Designing a minibinder against hypoxanthine phosphoribosyltransferase

The target is hypoxanthine phosphoribosyltransferase from a Planctomycetota bacterium.

Target sequence: MACGVGPCPFPRRRAPGGAASSLHTFLSISSGRTRSRPLRTPFPFGFPEEGRILSASSFPVLIDGQTIARRIQDLARELRVRGDGEPHFIAVLDGARIFADKLLQALGREAGAYDSIQLASYSGTESTGTVRIVKDLGQDVRGKRVVILEDIVDTGRTILALRKLLFERGARSVETLTLLSKPSRRVVEVPLEGVGFEVPDLFVIGFGMDLDGKYRELPYVGVYQADEAERSAV

Starting binder sequence: MAKIKRRPILILLINRADFSEESIRARLRRAEERVRALGASGFEWYYLFEDTVYIEVDAPDDKIEEVFEIVHEEFEKPE

Predicted structure:
């Protein structure tokens, strides 16, 4: 029997691959014990240095703020023409806060017009994924068109778990918009109805993404480099 | 709108190519035994989908993290 007769709880559209944000691992487990140190110069020779070495007080820029702002406008436009009904936004904290604020601003929505959820995942094998709800939603999702807002999707586990939970709680439909996607880190398939940018397997910071609580405020997506961090700390 | 109060929740995503139904149930049974030994008074689970287990627990607040770690550990063990 085909699932084409009644409403289908999952979108049938092919989504770009997605993975759970690695920032959730840092936030959920504990202080910086899980911190990964990137390799020296994670880009091919000349890629970030093709645009020149950034100043000693900044990290290499992967995606500048103006490029992000233009892409967010495109995502907002796409969202307005897609779907049935008024979106009910859910931001995955804390990483998605800046993206959610900017997206809602582009949509002309009032500040704070989203619910939020905080999730934590355990480091695991590709055979299983364990996702804990640290702080649950404040509002009921039954019958609503839900739009999940995420800063980055890498393994896809957090988003997959959240989507399944939302459907169990009676959401009418679920879409996911993520600022970044790391397809190379994907271990489960998840629908991603909007992707700001696909990025390589680099440790990214800025625009809400942090390392040990630092760098969220950068107005761009940068690449963490331990040598650069040591020079900036002086 | 009334606030929704929920027990602590864990979502377990399982690759069914790697886990038989019997293995999943055995691991959950062992996890329940261990978490009840820590003082959990509630351990309820069911499938959301064939590859996803929803788990609610009722346990002392200072034990919740350890309870969820136990569940995670039981699914990290080899067959």
């Amino acid at each position: 029997m085909a699932c084409g007769v009644g409403p289908c709880p999952f979108p049938r559209r092919r989504a770009p691959g997605g993975a759970a944000s690695s920032l959730h691992t840092f936030l959920s487990i504990s202080s910086g014990r899980t911190r990964s140190r990137p390799l020296r110069t994670p880009f091919p020779f000349g890629f970030p240095e093709e645009g020149r070495i950034l100043s000693a007080s900044s990290f290499p820029v992967l995606i500048d703020g103006q490029t992000i702002a233009r892409r967010i406008q495109d995502l907002a436009r796409e969202l307005r023409v897609r779907g049935d009904g008024e979106p009910h936004f859910i931001a995955v904290l804390d990483g998605a806060r800046i993206f959610a604020d900017k997206l809602l601003q582009a949509l002309g929505r009032e500040a704070g017009a989203y619910d939020s959820i905080q999730l934590a995942s355990y480091s695991g094998t590709e055979s299983t994924g364990t996702v804990r709800i640290v702080k649950d939603l404040g509002q009921d999702v039954r019958g609503k068109r839900v739009v999940i807002l995420e800063d980055i999707v890498d393994t896809g586990r957090t988003i997959l778990a959240l989507r399944k939970l939302l459907f169990e709680r009676g959401a009418r439909s679920v879409e996911t918009l993520t600022l970044l996607s790391k397809p190379s880190r994907r271990v489960v398939e998840v629908p991603l109805e909007g992707v700001g940018f696909e990025v390589p397997d680099l440790f990214v910071i800025g625009f809400g993404m942090d390392l040990d609580g630092k760098y969220r405020e950068l107005p761009y997506v940068g690449v963490y480099q331990a040598d650069e961090a040591e020079r900036s700390a002086v | 709108m009334a606030k929704i109060k929920r027990r602590p929740i864990l979502i377990l995503l399982i690759n069914r190519a790697d886990f038989s139904e019997e293995s999943i149930r055995a691991r959950l049974r062992r996890a329940e035994e261990r978490v009840r030994a820590l003082g959990a008074s509630g351990f309820e689970w069911y499938y959301l989908f064939e590859d996803t287990v929803y788990i609610e627990v009722d346990a002392p607040d200072d034990k919740i993290e350890e309870v969820f770690e136990i569940v995670h550990e039981e699914f990290e063990k080899p067959e």

Every structure here is a model, and every verdict on binding comes from a computed assessment of the interface, not from an experiment.

1. What happens when E65D and F68M are made in the binder's second helix? The pair is computed to be unfavorable, so the starting design remains the running best. The shorter D65 keeps the salt bridge to target R132, and the flexible M68 touches target Y122 and T130 as well as R132, the partner of F68. Elsewhere, contacts are traded: binder I64 reaches R132 and E69 hydrogen-bonds to Y122, but binder L10 leaves R132 and H72 loses its hydrogen bond to T130. These exchanges do not clearly explain the loss.

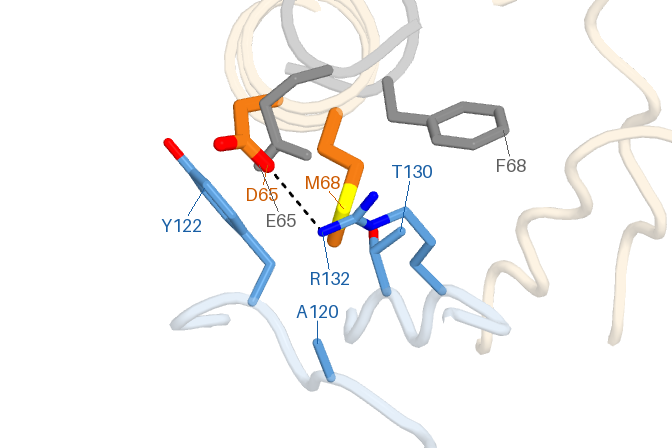
F68M and E65D beside target A120, Y122, T130 and R132, with old side chains gray, new ones orange and target residues blue. The close-ups each come from a single predicted structure, whose polar contacts are dashed; the discussion ignores those that don't recur across predictions.

2. How does the starting design respond to R6A, L12D and F68Y? The result is a large predicted loss, and the substitutions are dropped. No reliable binding arrangement emerges, so only the old contacts can guide us. In the binder's first strand, R6 forms a salt bridge with target D136, which alanine cannot make, while L12 grazes target G129 and T130. Aspartate is a poor strand former and may unsettle this segment, and Y68 adds a hydroxyl to the ring beside target R132. Any of these could contribute.

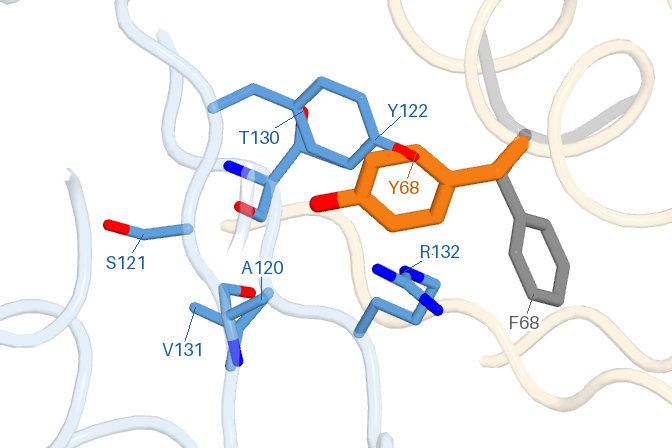
F68Y with target A120, Y122, T130 and R132.

3. What do P8V, F68Q and E69R do together? They are predicted to be beneficial, and this variant becomes the running best. P8, in the first strand, has no lasting target contact, whereas V8 rests against target R132. In the second helix, Q68 uses its amide to hydrogen-bond with R132 and the backbone of target A120, and also touches Y122. R69 lies against Y122 as E69 did. The binder shifts, giving up the salt bridge from its R6 to target D136 but also relieving the like-charge approach of R6 to target R169. Better strand geometry from valine and the new hydrogen bonds are both plausible causes.

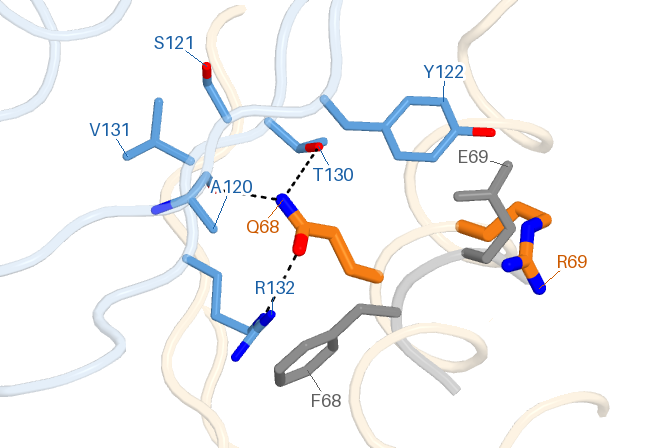
F68Q and E69R near target A120, Y122, T130 and R132.

4. Where do A2S, L48I and E79D leave the design? It is expected to be a much weaker binder, so the trial 3 design stays. A2 and E79 sit in terminal loops without persistent target contacts, and L48, in the second strand, leans on target E168. All three substitutions are chemically mild, yet the model cannot place the variant with any certainty. The old contacts offer no explanation.

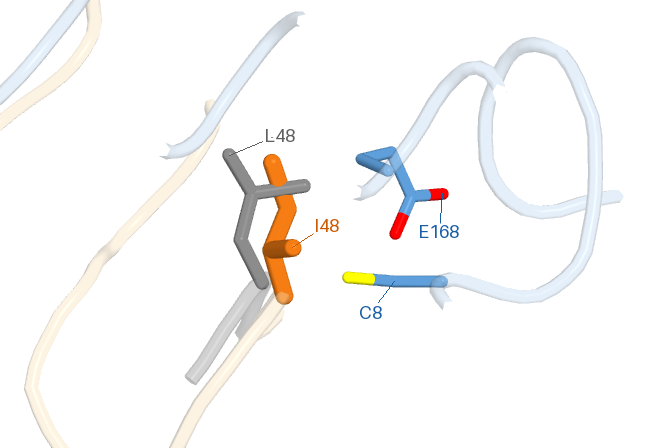
L48I with target C8 and E168.

5. What is the effect of I9V, L48K and T52W? The combination is computed to be strongly unfavorable and is set aside. Binder I9 pairs backbone to backbone with target I133 and also nestles against it; valine could keep the pairing but offers less surface. K48 might have complemented target E168, but no dependable complex forms to show it. In the third strand, T52 hydrogen-bonds to target K164, and a bulky tryptophan may both remove that bond and crowd the site.

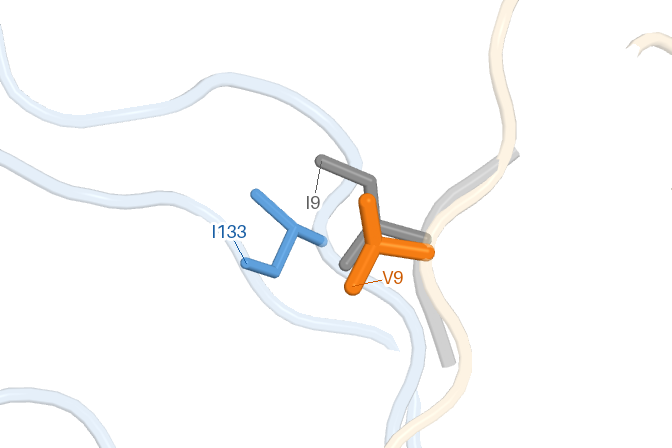
I9V beside target I133.

6. How do E65K and F75Q, both in the second helix, fare? This variant underperforms badly in silico, and the running best is unchanged. Its position on the target is unresolved. E65 only brushes target R132 in the running best, but lysine would put a positive charge beside that arginine. F75 covers target T128 and makes a backbone hydrogen bond to it, and glutamine gives up the aromatic surface. Repulsion, lost packing or both may be responsible.

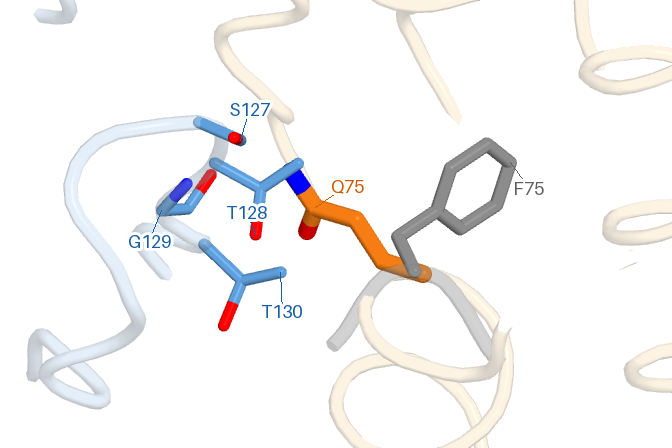
F75Q with target S127, T128, G129 and T130.

7. What follows from L13N, L48T and E76S? A large loss is predicted, and none of them is kept. Binder L13 does two jobs: its backbone pairs with target G129, and its side chain fits against R157, L160 and A161 of the target's helix. Polar asparagine is a poor match for that largely nonpolar contact, making it a reasonable suspect. However, T48 also shrinks the side chain facing target E168, and S76 shortens a loop residue that skims target T125 and T128. Without a trustworthy model of the complex, the blame cannot be divided.

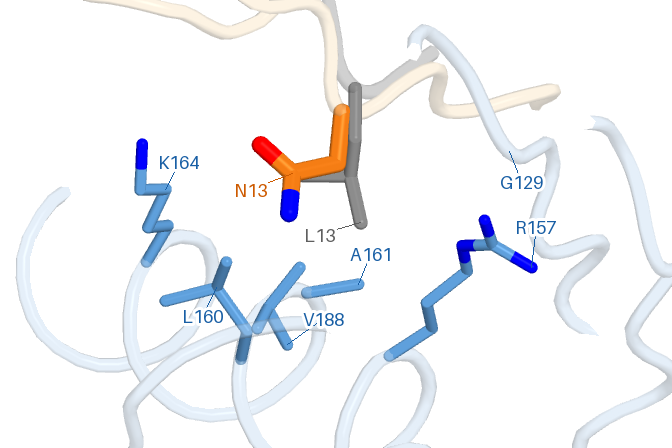
L13N among target G129, R157, L160, A161 and K164.

8. What comes of replacing two loop aspartates through D18N and D51A? The change is predicted to be highly deleterious and is not carried forward. Binder D51 forms a salt bridge with target K164, whereas A51 finds no steady partner. D18 lightly touches target S127, but the variant docks differently, leaving N18 just within reach of target S21. The lost charge pair may have helped hold the original orientation.

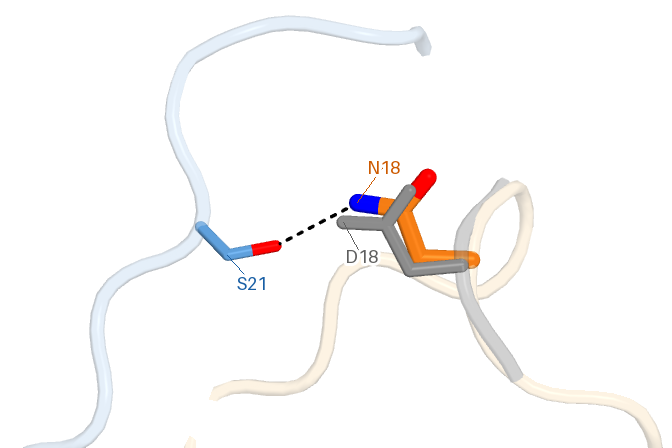
D18N with target S21.

9. How does the binder take F49L with D51N? It is expected to bind far more weakly, so the running best stands. F49, in the second strand, lies against target C8, F10 and K164, and leucine offers a smaller, nonaromatic surface. N51 retains roughly the shape of aspartate but lacks the charge that pairs with K164. No convincing complex is found. A second failure involving D51 suggests that its charge matters, although it is not changed alone in either case.

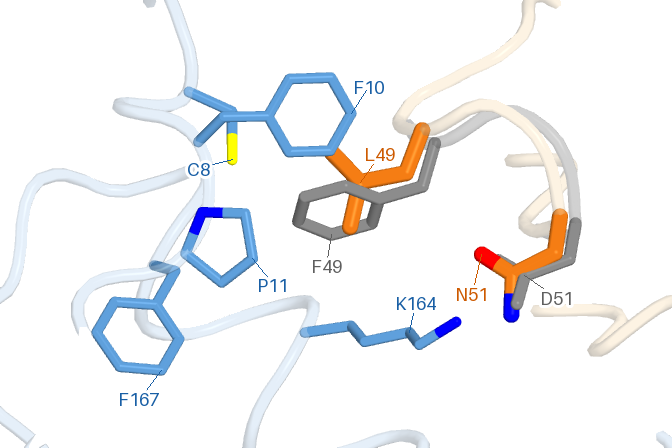
F49L and D51N near target C8, F10 and K164.

10. What do F19Q, I64V and F75N bring? They bring a steep predicted loss and are discarded. Binder F19, in a loop, and F75, in the second helix, both contact target T128, while I64 rests on target R132. The substitutions replace both rings with polar amides and trim the isoleucine, and the binding mode becomes uncertain. As in trial 6, the result is consistent with a preference for nonpolar cover around T128.

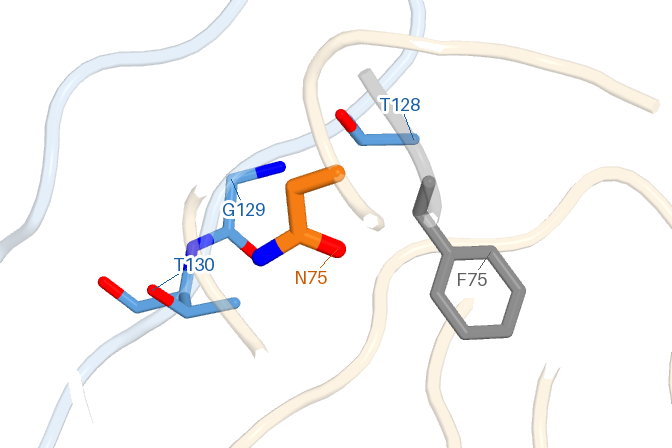
F75N beside target T128, G129 and T130.

11. What is the outcome of F49N and H72V? The pair is computed to be very unfavorable, leaving the trial 3 design in place. N49 removes the ring that meets target C8, F10 and K164. H72, in the second helix, spans target Y122 and T130, and valine is both shorter and less suited to a helix. The model settles on no clear placement, perhaps because packing is weakened in two separate parts of the interface.

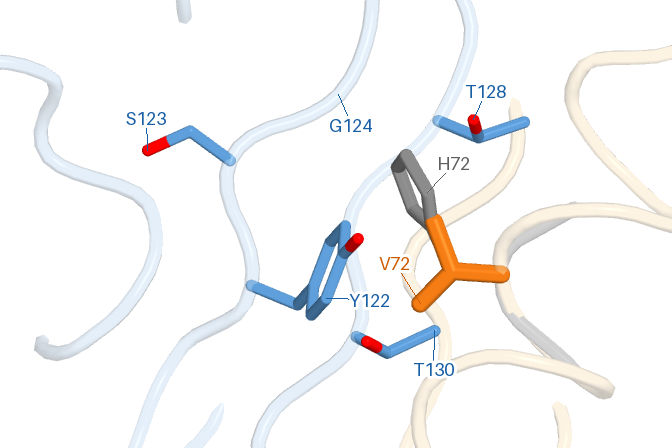
H72V with target Y122, T128 and T130.

12. How do the aromatic substitutions L48Y and D51W perform? They underperform by a wide margin in silico and are rejected. Binder L48 contacts target E168, and D51 pairs with target K164 on the same helix. Larger rings could add surface, but no well-defined complex results. They may crowd the helix, and W51, like A51 and N51 before it, cannot form the salt bridge.

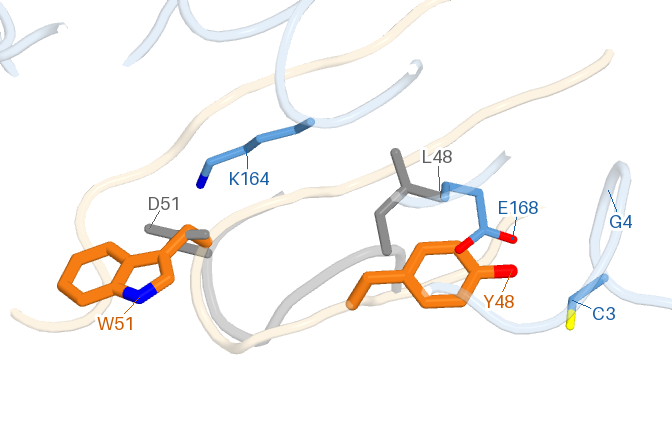
L48Y and D51W near target K164 and E168.

13. What happens when L48I is combined with E65D? The variant is expected to be a stronger binder and becomes the running best. I48 keeps the contact with target E168, and its branched side chain suits a strand. D65 makes a salt bridge with target R132, which E65 only brushes in the trial 3 design. As the binder shifts, its L13 reaches target K164 and its V71 reaches T130, though F75 loses its backbone hydrogen bond to T128. Both substitutions appeared in losing variants, in trials 4 and 1, so a loss for a group does not condemn each member.

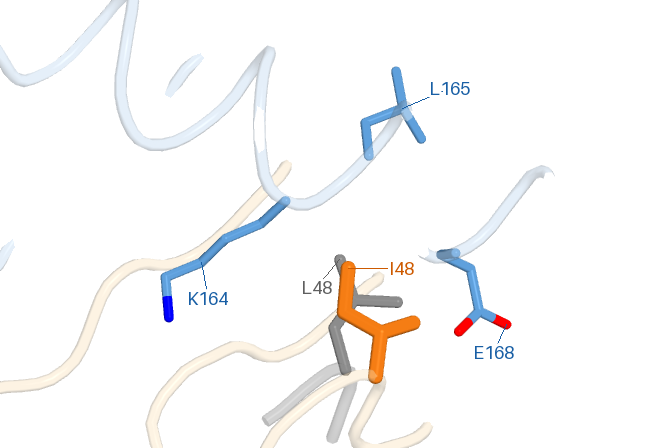
L48I beside target K164, L165 and E168.

14. What do Y46R and Y54M do on the binder's sheet? They give a predicted gain, and both join the running best. Y46, in the second strand, scarcely reaches target E168, whereas the long, positive R46 forms a salt bridge with it. In the third strand, M54 makes only slight contact with target L165, against which Y54 rested. A further shift costs the binder its V71 contact with target T130 and its N15 backbone hydrogen bond to T128. The new charge pair is the likeliest source of the gain, though it is not tested separately.

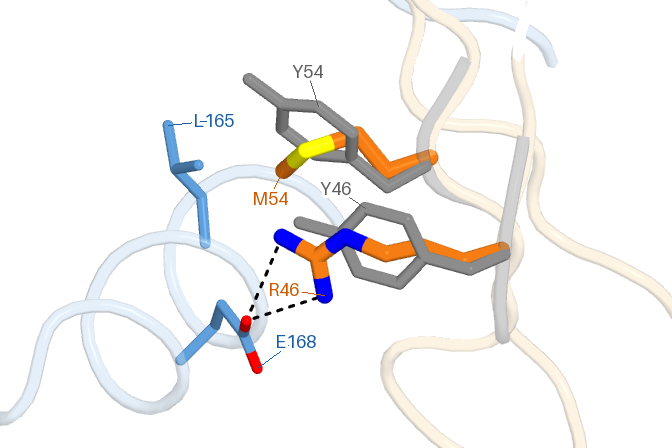
Y46R and Y54M with target L165 and E168.

15. What is the effect of I48L and Q68F, which restore two starting residues? The pair is predicted to be neutral, so the trial 14 design is retained. L48 meets target E168 just as I48 does. F68 gives up the glutamine's hydrogen bonds to target R132 and the backbone of A120 and T130, but spreads across A120, S121, Y122, T130, V131 and R132. Binder H72 gains a hydrogen bond to T130, while V8 and D65 lose their contact and salt bridge with R132. Broad packing may compensate for the lost polar interactions.

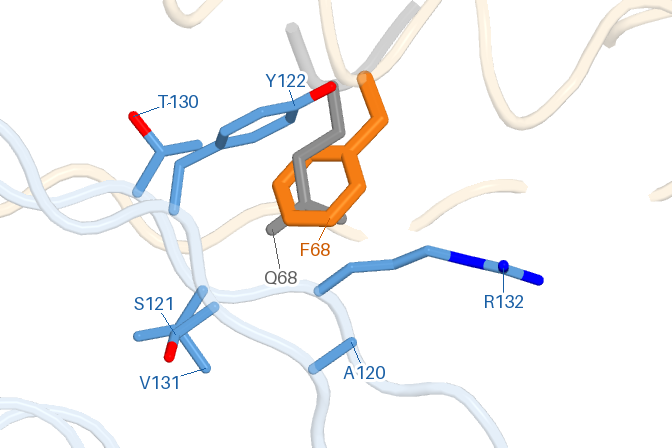
Q68F among target A120, S121, Y122, T130, V131 and R132.

The best design overall is the one from trial 14, carrying P8V, Y46R, L48I, Y54M, E65D, F68Q and E69R. It is expected to be a much stronger binder than the starting design, and its interface is modelled with confidence.

Final binder sequence: MAKIKRRVILILLINRADFSEESIRARLRRAEERVRALGASGFEWRYIFEDTVMIEVDAPDDKIDEVQRIVHEEFEKPE

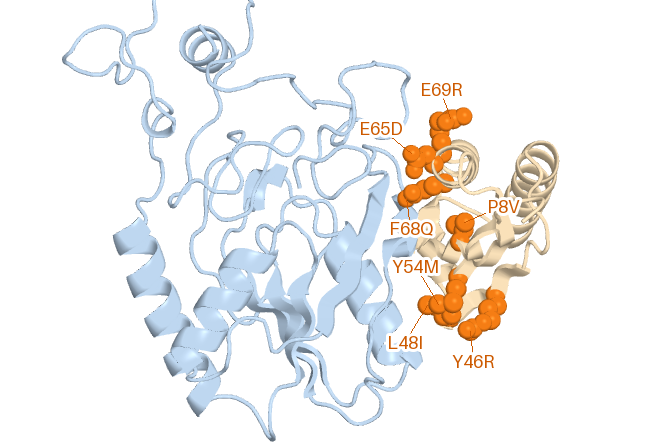
The final complex, with the target pale blue, the binder pale orange and the side chains that differ from the start as orange spheres.

The predictions favor a binder whose first strand pairs, through I9, I11 and L13, with target I133, V131 and G129, with nonpolar side chains at binder positions 11 and 13 facing the target's helix around A161. Along that helix, they favor complementary charges, with binder R46 opposite target E168 and binder D51 opposite target K164. Binder F49 and T52 also contact K164, and either isoleucine or leucine serves at position 48.

Around target R132 and Y122, the predictions favor an acidic residue at binder position 65, accept glutamine or phenylalanine at 68, and retain V8, I64, R69 and H72. Binder F19 and F75 supply aromatic cover for target T128. The changes to avoid are those that remove the charge at 51, put a positive charge at 65, make positions 13, 19, 49 or 75 polar, or add bulky rings near target K164. Since every substitution is made alongside others, these preferences remain inferences.